# Fitting a minibinder to an archaeal DUF2383 protein

How do you cover a helical surface where greasy leucines and isoleucines lie among charged and aromatic side chains? This is the problem posed by the DUF2383 domain-containing protein of a Nitrososphaerota archaeon. Our 73-residue binder meets it with two helices joined by an acidic loop.

Target sequence: MASELGKIEEIKKYIEATIAEIDSHTENMEKLFKMDKWSRDRELYEIIINSYERHRNTLKRIQKMVEGGKVESGLYTISTKSEIDMVKERIEKLENDLMKKHMEDSG

Starting binder: SEEKEAMRELLFRPALRFAKQGEIIFRRLLRLLAEISDDDDDDDETISVDDIREAFSDVIDELLDDLEKYLRS

Every structure and outcome here is computed; none comes from an assay. Each step alters the baseline, the best design so far. Residues are the binder's unless identified as the target's.

## The middle of the helices

Step 1. Briefly, what does leucine in place of Val59 do to binding?

Result: It greatly improves predicted binding and enters the baseline. On helix 2, valine packs against the target's Arg54 and His55. Leucine keeps both and reaches Thr58 too, while the binder's Phe26 gains contact with the target's His55 and Leu59. Some contacts elsewhere disappear, but the longer side chain probably fills this space better.

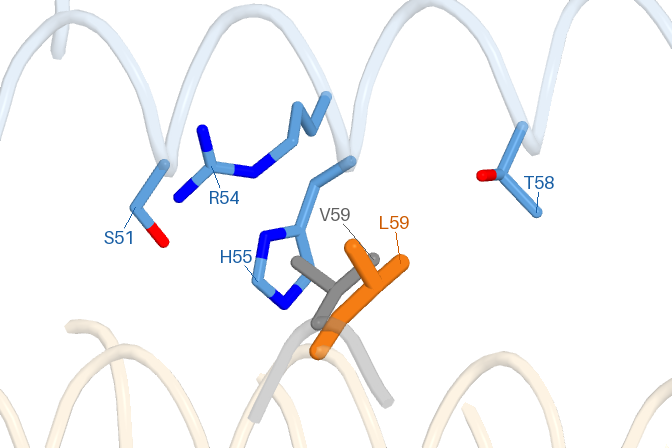
Leucine in place of Val59 near target Arg54, His55 and Thr58, with the old side chain gray, the new orange and target residues blue. Here and below, any dashes link polar atoms that lie close in one sampled model; the discussion ignores those that don't recur across predictions.

Step 2. Estimate whether leucine in place of Phe26, with tyrosine in place of Leu30, improves, impairs or maintains binding.

Result: The pair likely impairs it severely and is dropped. The binder shifts in the model. On helix 1, position 26 trades the target's His55 and Leu59 for Ile84, and position 30 trades its Tyr76 for Thr80, Lys81 and Ile84. Either the lost ring or the added bulk could be responsible.

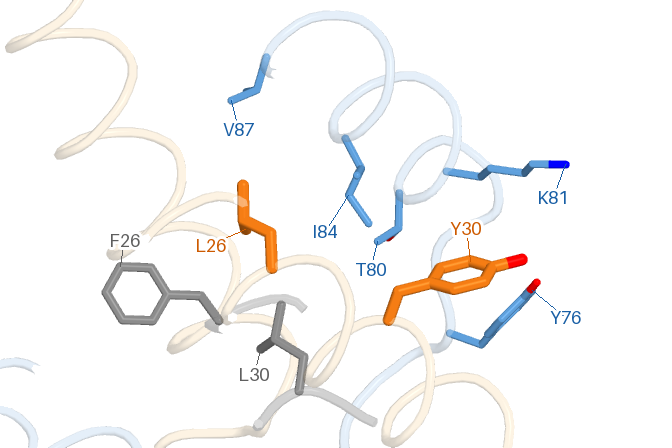
Leucine in place of Phe26 and tyrosine in place of Leu30 near target Tyr76, Thr80 and Ile84, with the old binder laid onto the new pose.

Step 3. Is lysine in place of Ile25 deleterious to binding?

Result: No, it is predicted to be advantageous and joins the baseline. Like isoleucine, this helix 1 lysine packs against the target's Tyr14 and Thr18, but it adds a salt bridge to Glu21. Its carbon chain seems to preserve the packing while delivering a complementary charge.

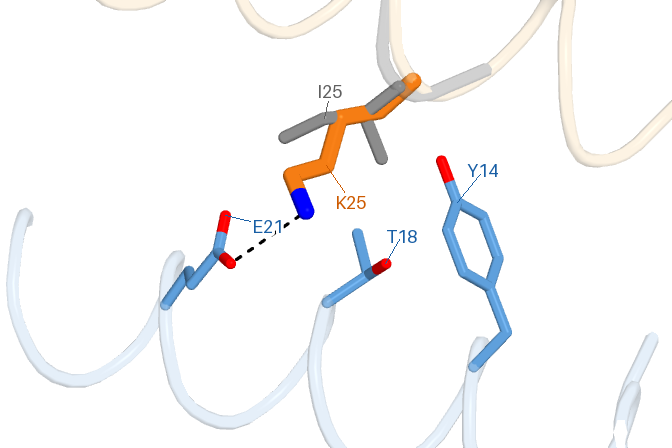
Lysine in place of Ile25 beside target Tyr14, Thr18 and Glu21.

## Around the target's Ile48 and Leu94

Step 4. With valine in place of Leu63 and alanine in place of Leu64, how does binding compare with the baseline?

Result: It is predicted to be far weaker, and both leucines stay. On helix 2, Leu63 rests on the target's Ser51, and Leu64 on its Arg90, Ile91 and Leu94. Shortening both may hollow out the interface, though the variant has no reliable pose to inspect.

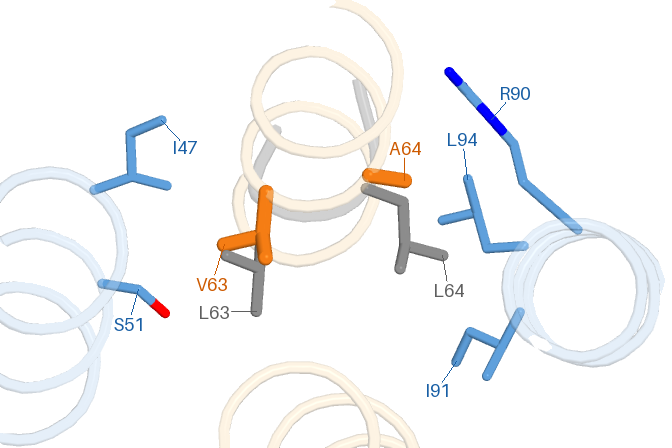
Valine in place of Leu63 and alanine in place of Leu64 near target Ser51, Arg90, Ile91 and Leu94.

Step 5. Is tyrosine in place of Ala15 expected to increase affinity?

Result: No, a large decrease is expected, so alanine stays. Its methyl group on helix 1 meets the target's Ile48. With tyrosine the binder cannot be placed confidently, suggesting there is no room for a ring.

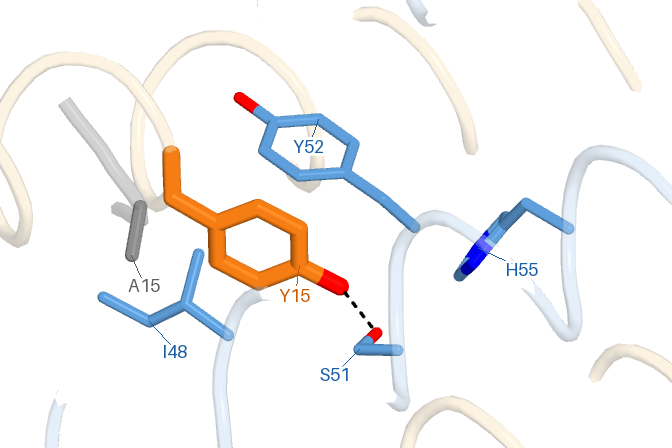
Tyrosine in place of Ala15 near target Ile48, Ser51, Tyr52 and His55.

Step 6. With glycine in place of Ala15 and tyrosine in place of Glu68, is binding tightened or loosened?

Result: Much loosened, by the look of the model, and neither is kept. Glycine only grazes the target's Ile48 and may destabilize helix 1. On helix 2, tyrosine retains glutamate's contact with the target's Leu94 but forfeits the salt bridge to Arg90. Their effects cannot be separated.

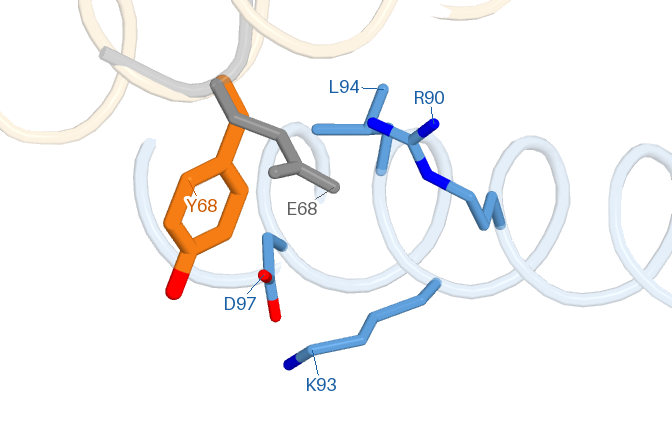
Tyrosine in place of Glu68 near target Arg90 and Leu94.

## The helix ends and the loop

Step 7. Briefly, how does arginine in place of Glu5 affect binding?

Result: There is no appreciable predicted effect, and the baseline stands. Early in helix 1, glutamate touches the target's His102 and lies near its like-charged Asp105. Arginine keeps His102 but forms no salt bridge with Asp105. The original repulsion apparently costs little.

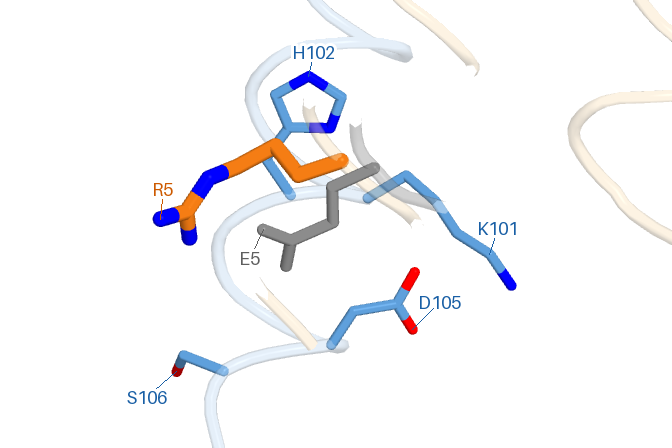
Arginine in place of Glu5 near target His102 and Asp105.

Step 8. Estimate what threonine in place of Ile47, with alanine in place of Leu67, does to binding.

Result: The pair likely impairs it greatly and is discarded. In the loop, Ile47 packs against the target's Met65 and pairs backbones with its Glu72. Leu67, on helix 2, only brushes the target but may support the binder's fold. Both substitutions remove hydrophobic bulk, and no dependable pose emerges to show which matters.

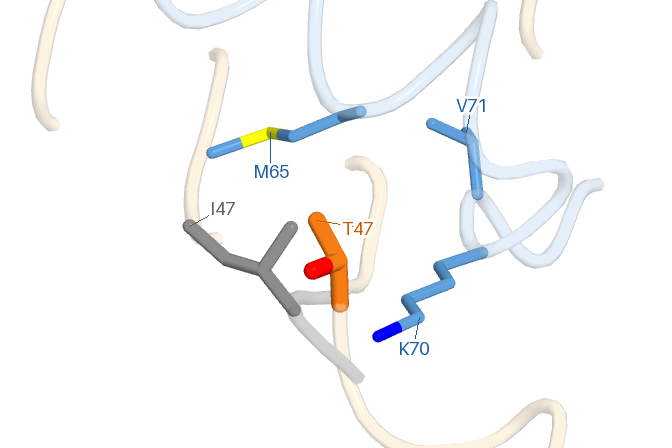
Threonine in place of Ile47 near target Met65, Lys70 and Val71.

Step 9. Is glutamine in place of Arg8 deleterious?

Result: No, it is predicted to be neutral and is not adopted. This helix 1 position keeps the target's Leu98 but loses Lys101 and a salt bridge to Asp105. That peripheral charge pair seems dispensable.

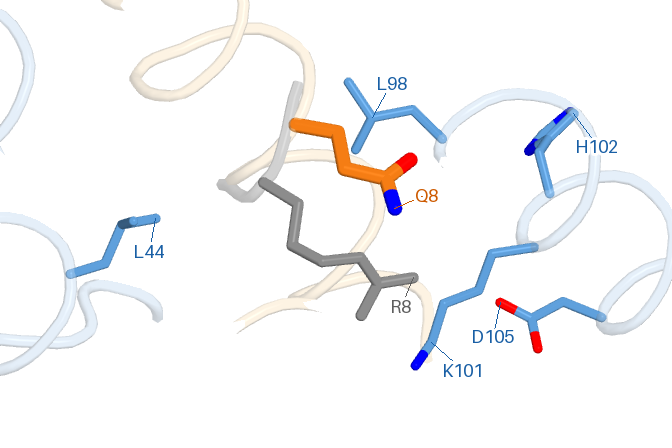
Glutamine in place of Arg8 near target Leu98, Lys101 and Asp105.

## Around the target's His55 and Ile91

Step 10. Describe binding with alanine in place of Gly22 and tyrosine in place of Phe26.

Result: The variant is predicted to bind more tightly and becomes the baseline. Gly22 has no consistent target contact, whereas alanine grazes the target's His55 and may steady helix 1. Tyrosine keeps phenylalanine's packing on that histidine, adds a hydrogen bond to it and touches the target's Leu59. The credit belongs to the pair.

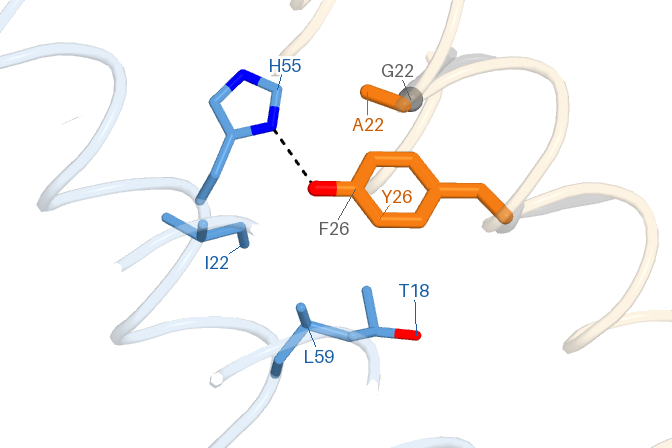
Alanine in place of Gly22 and tyrosine in place of Phe26 near target His55 and Leu59.

Step 11. Is glycine in place of Tyr26, with tyrosine in place of Leu64, expected to increase affinity?

Result: No, a large decrease is expected, and the baseline stands. Glycine gives up the target's His55 and Leu59, while Tyr64 keeps its Ile91 and Leu94 but loses Arg90. A cavity at position 26 is a plausible cause, although crowding at 64 may contribute.

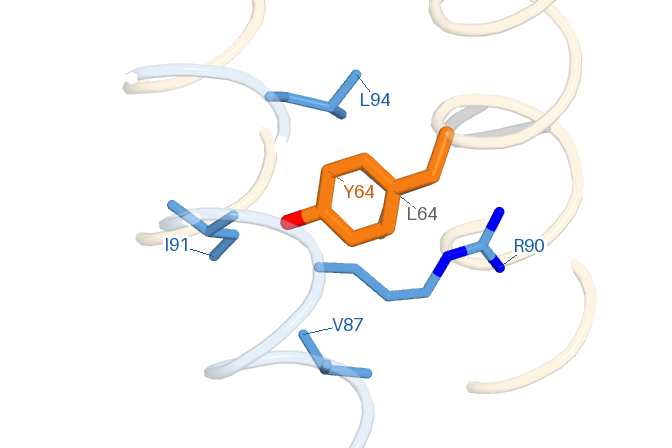
Tyrosine in place of Leu64 near target Arg90, Ile91 and Leu94.

## The loop and the adjoining helix

Step 12. With alanine in place of Thr46, is binding tightened or loosened?

Result: Seemingly neither in the model, so threonine stays. This loop position loses the target's Lys70 and keeps Glu72, suggesting that the hydroxyl and extra methyl add little.

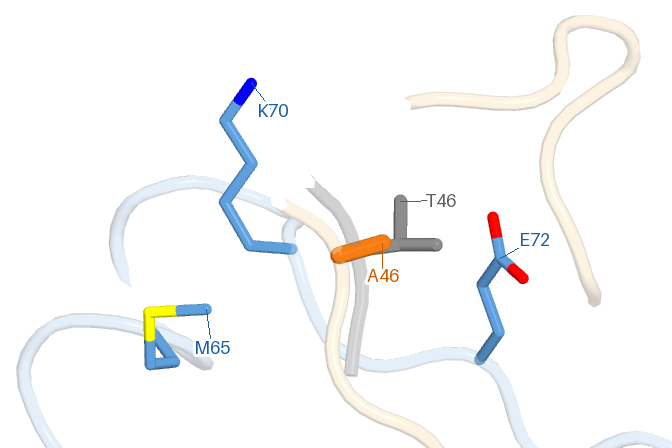
Alanine in place of Thr46 near target Lys70 and Glu72.

Step 13. Briefly, what does aspartate in place of Glu45 do?

Result: Predicted binding is about the same, and glutamate stays. Both acids form a salt bridge from the loop to the target's Lys70, so either length appears to serve.

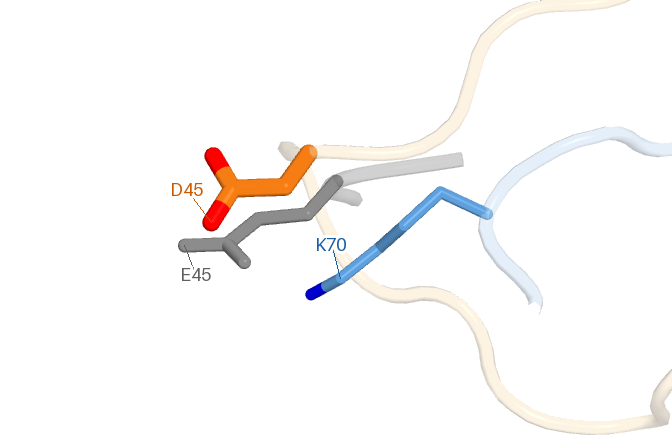
Aspartate in place of Glu45 beside target Lys70.

Step 14. Estimate whether phenylalanine in place of Glu35 improves, impairs or maintains binding.

Result: It likely maintains binding and is not adopted. At the end of helix 1, glutamate skims the target's Glu4 and Lys7. Phenylalanine packs against Lys7 and makes a backbone hydrogen bond to it, yet these contacts bring no clear benefit.

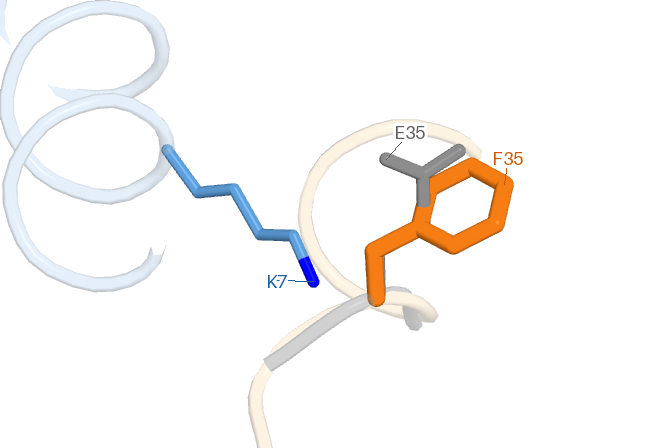
Phenylalanine in place of Glu35 beside target Lys7.

Step 15. Is serine in place of Ala19, with proline in place of Leu29, deleterious?

Result: Yes, severely so in the prediction, and both are dropped. Ala19 contacts the target's Ile91, and Leu29 its Tyr14 and Ile15. The variant's pose is too uncertain to interpret. Proline could break helix 1, but serine's polarity beside an isoleucine may also hurt.

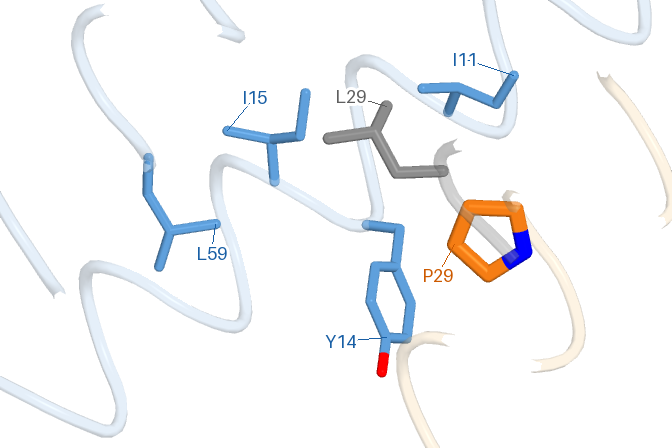
Proline in place of Leu29 near target Ile11, Tyr14 and Ile15.

Step 16. How does the binder with valine in place of Ile47 compare with the baseline?

Result: It is predicted to bind about equally, and isoleucine stays. Valine preserves the loop's packing on the target's Met65 and Val71 and the backbone hydrogen bonds to its Lys70 and Glu72. Isoleucine's extra carbon appears unnecessary.

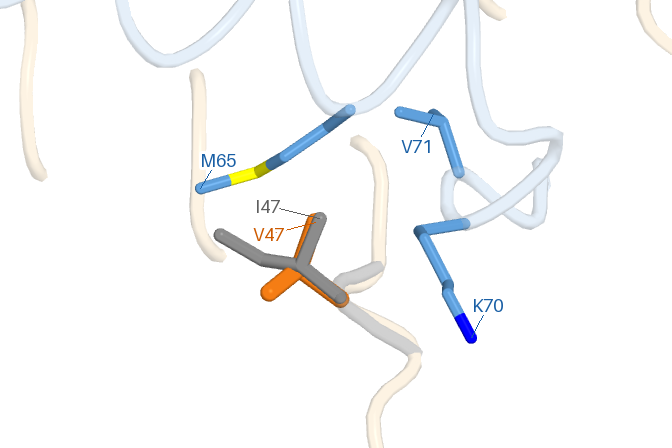
Valine in place of Ile47 near target Met65, Lys70 and Val71.

## What this target asks of a binder

The best design carries Ala22, Lys25, Tyr26 and Leu59. It has a confidently modelled interface and is predicted to bind far better than the starting binder.

Final binder: SEEKEAMRELLFRPALRFAKQAEIKYRRLLRLLAEISDDDDDDDETISVDDIREAFSDLIDELLDDLEKYLRS

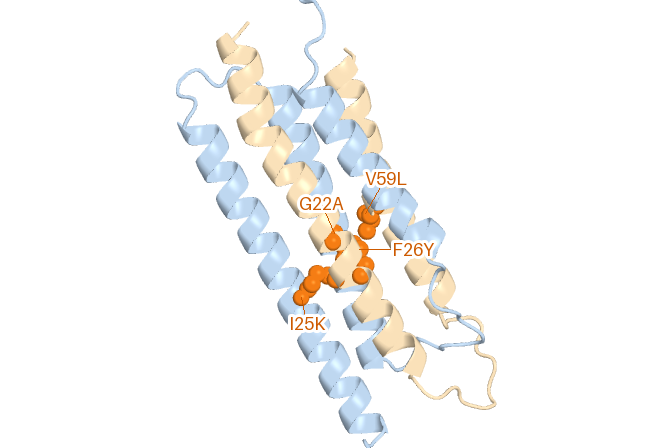
The final complex, with the target pale blue, the binder pale orange and side chains that differ from the start as orange spheres.

The predictions favor close packing around the target's His55, with leucine at binder position 59 and, as a pair, alanine at 22 and tyrosine at 26. They favor lysine at 25 for the target's Glu21, and a residue as small as alanine at 15 against its Ile48. Leucines at 29, 63, 64 and 67 are worth keeping, although each is changed only alongside another substitution. Position 47 accepts isoleucine or valine, and peripheral positions 5, 8, 35, 45 and 46 tolerate the substitutions tried.

The models argue against a bulky ring at 15 and, less directly, against losing the ring at 26, shrinking the helix 2 leucines or putting proline within helix 1.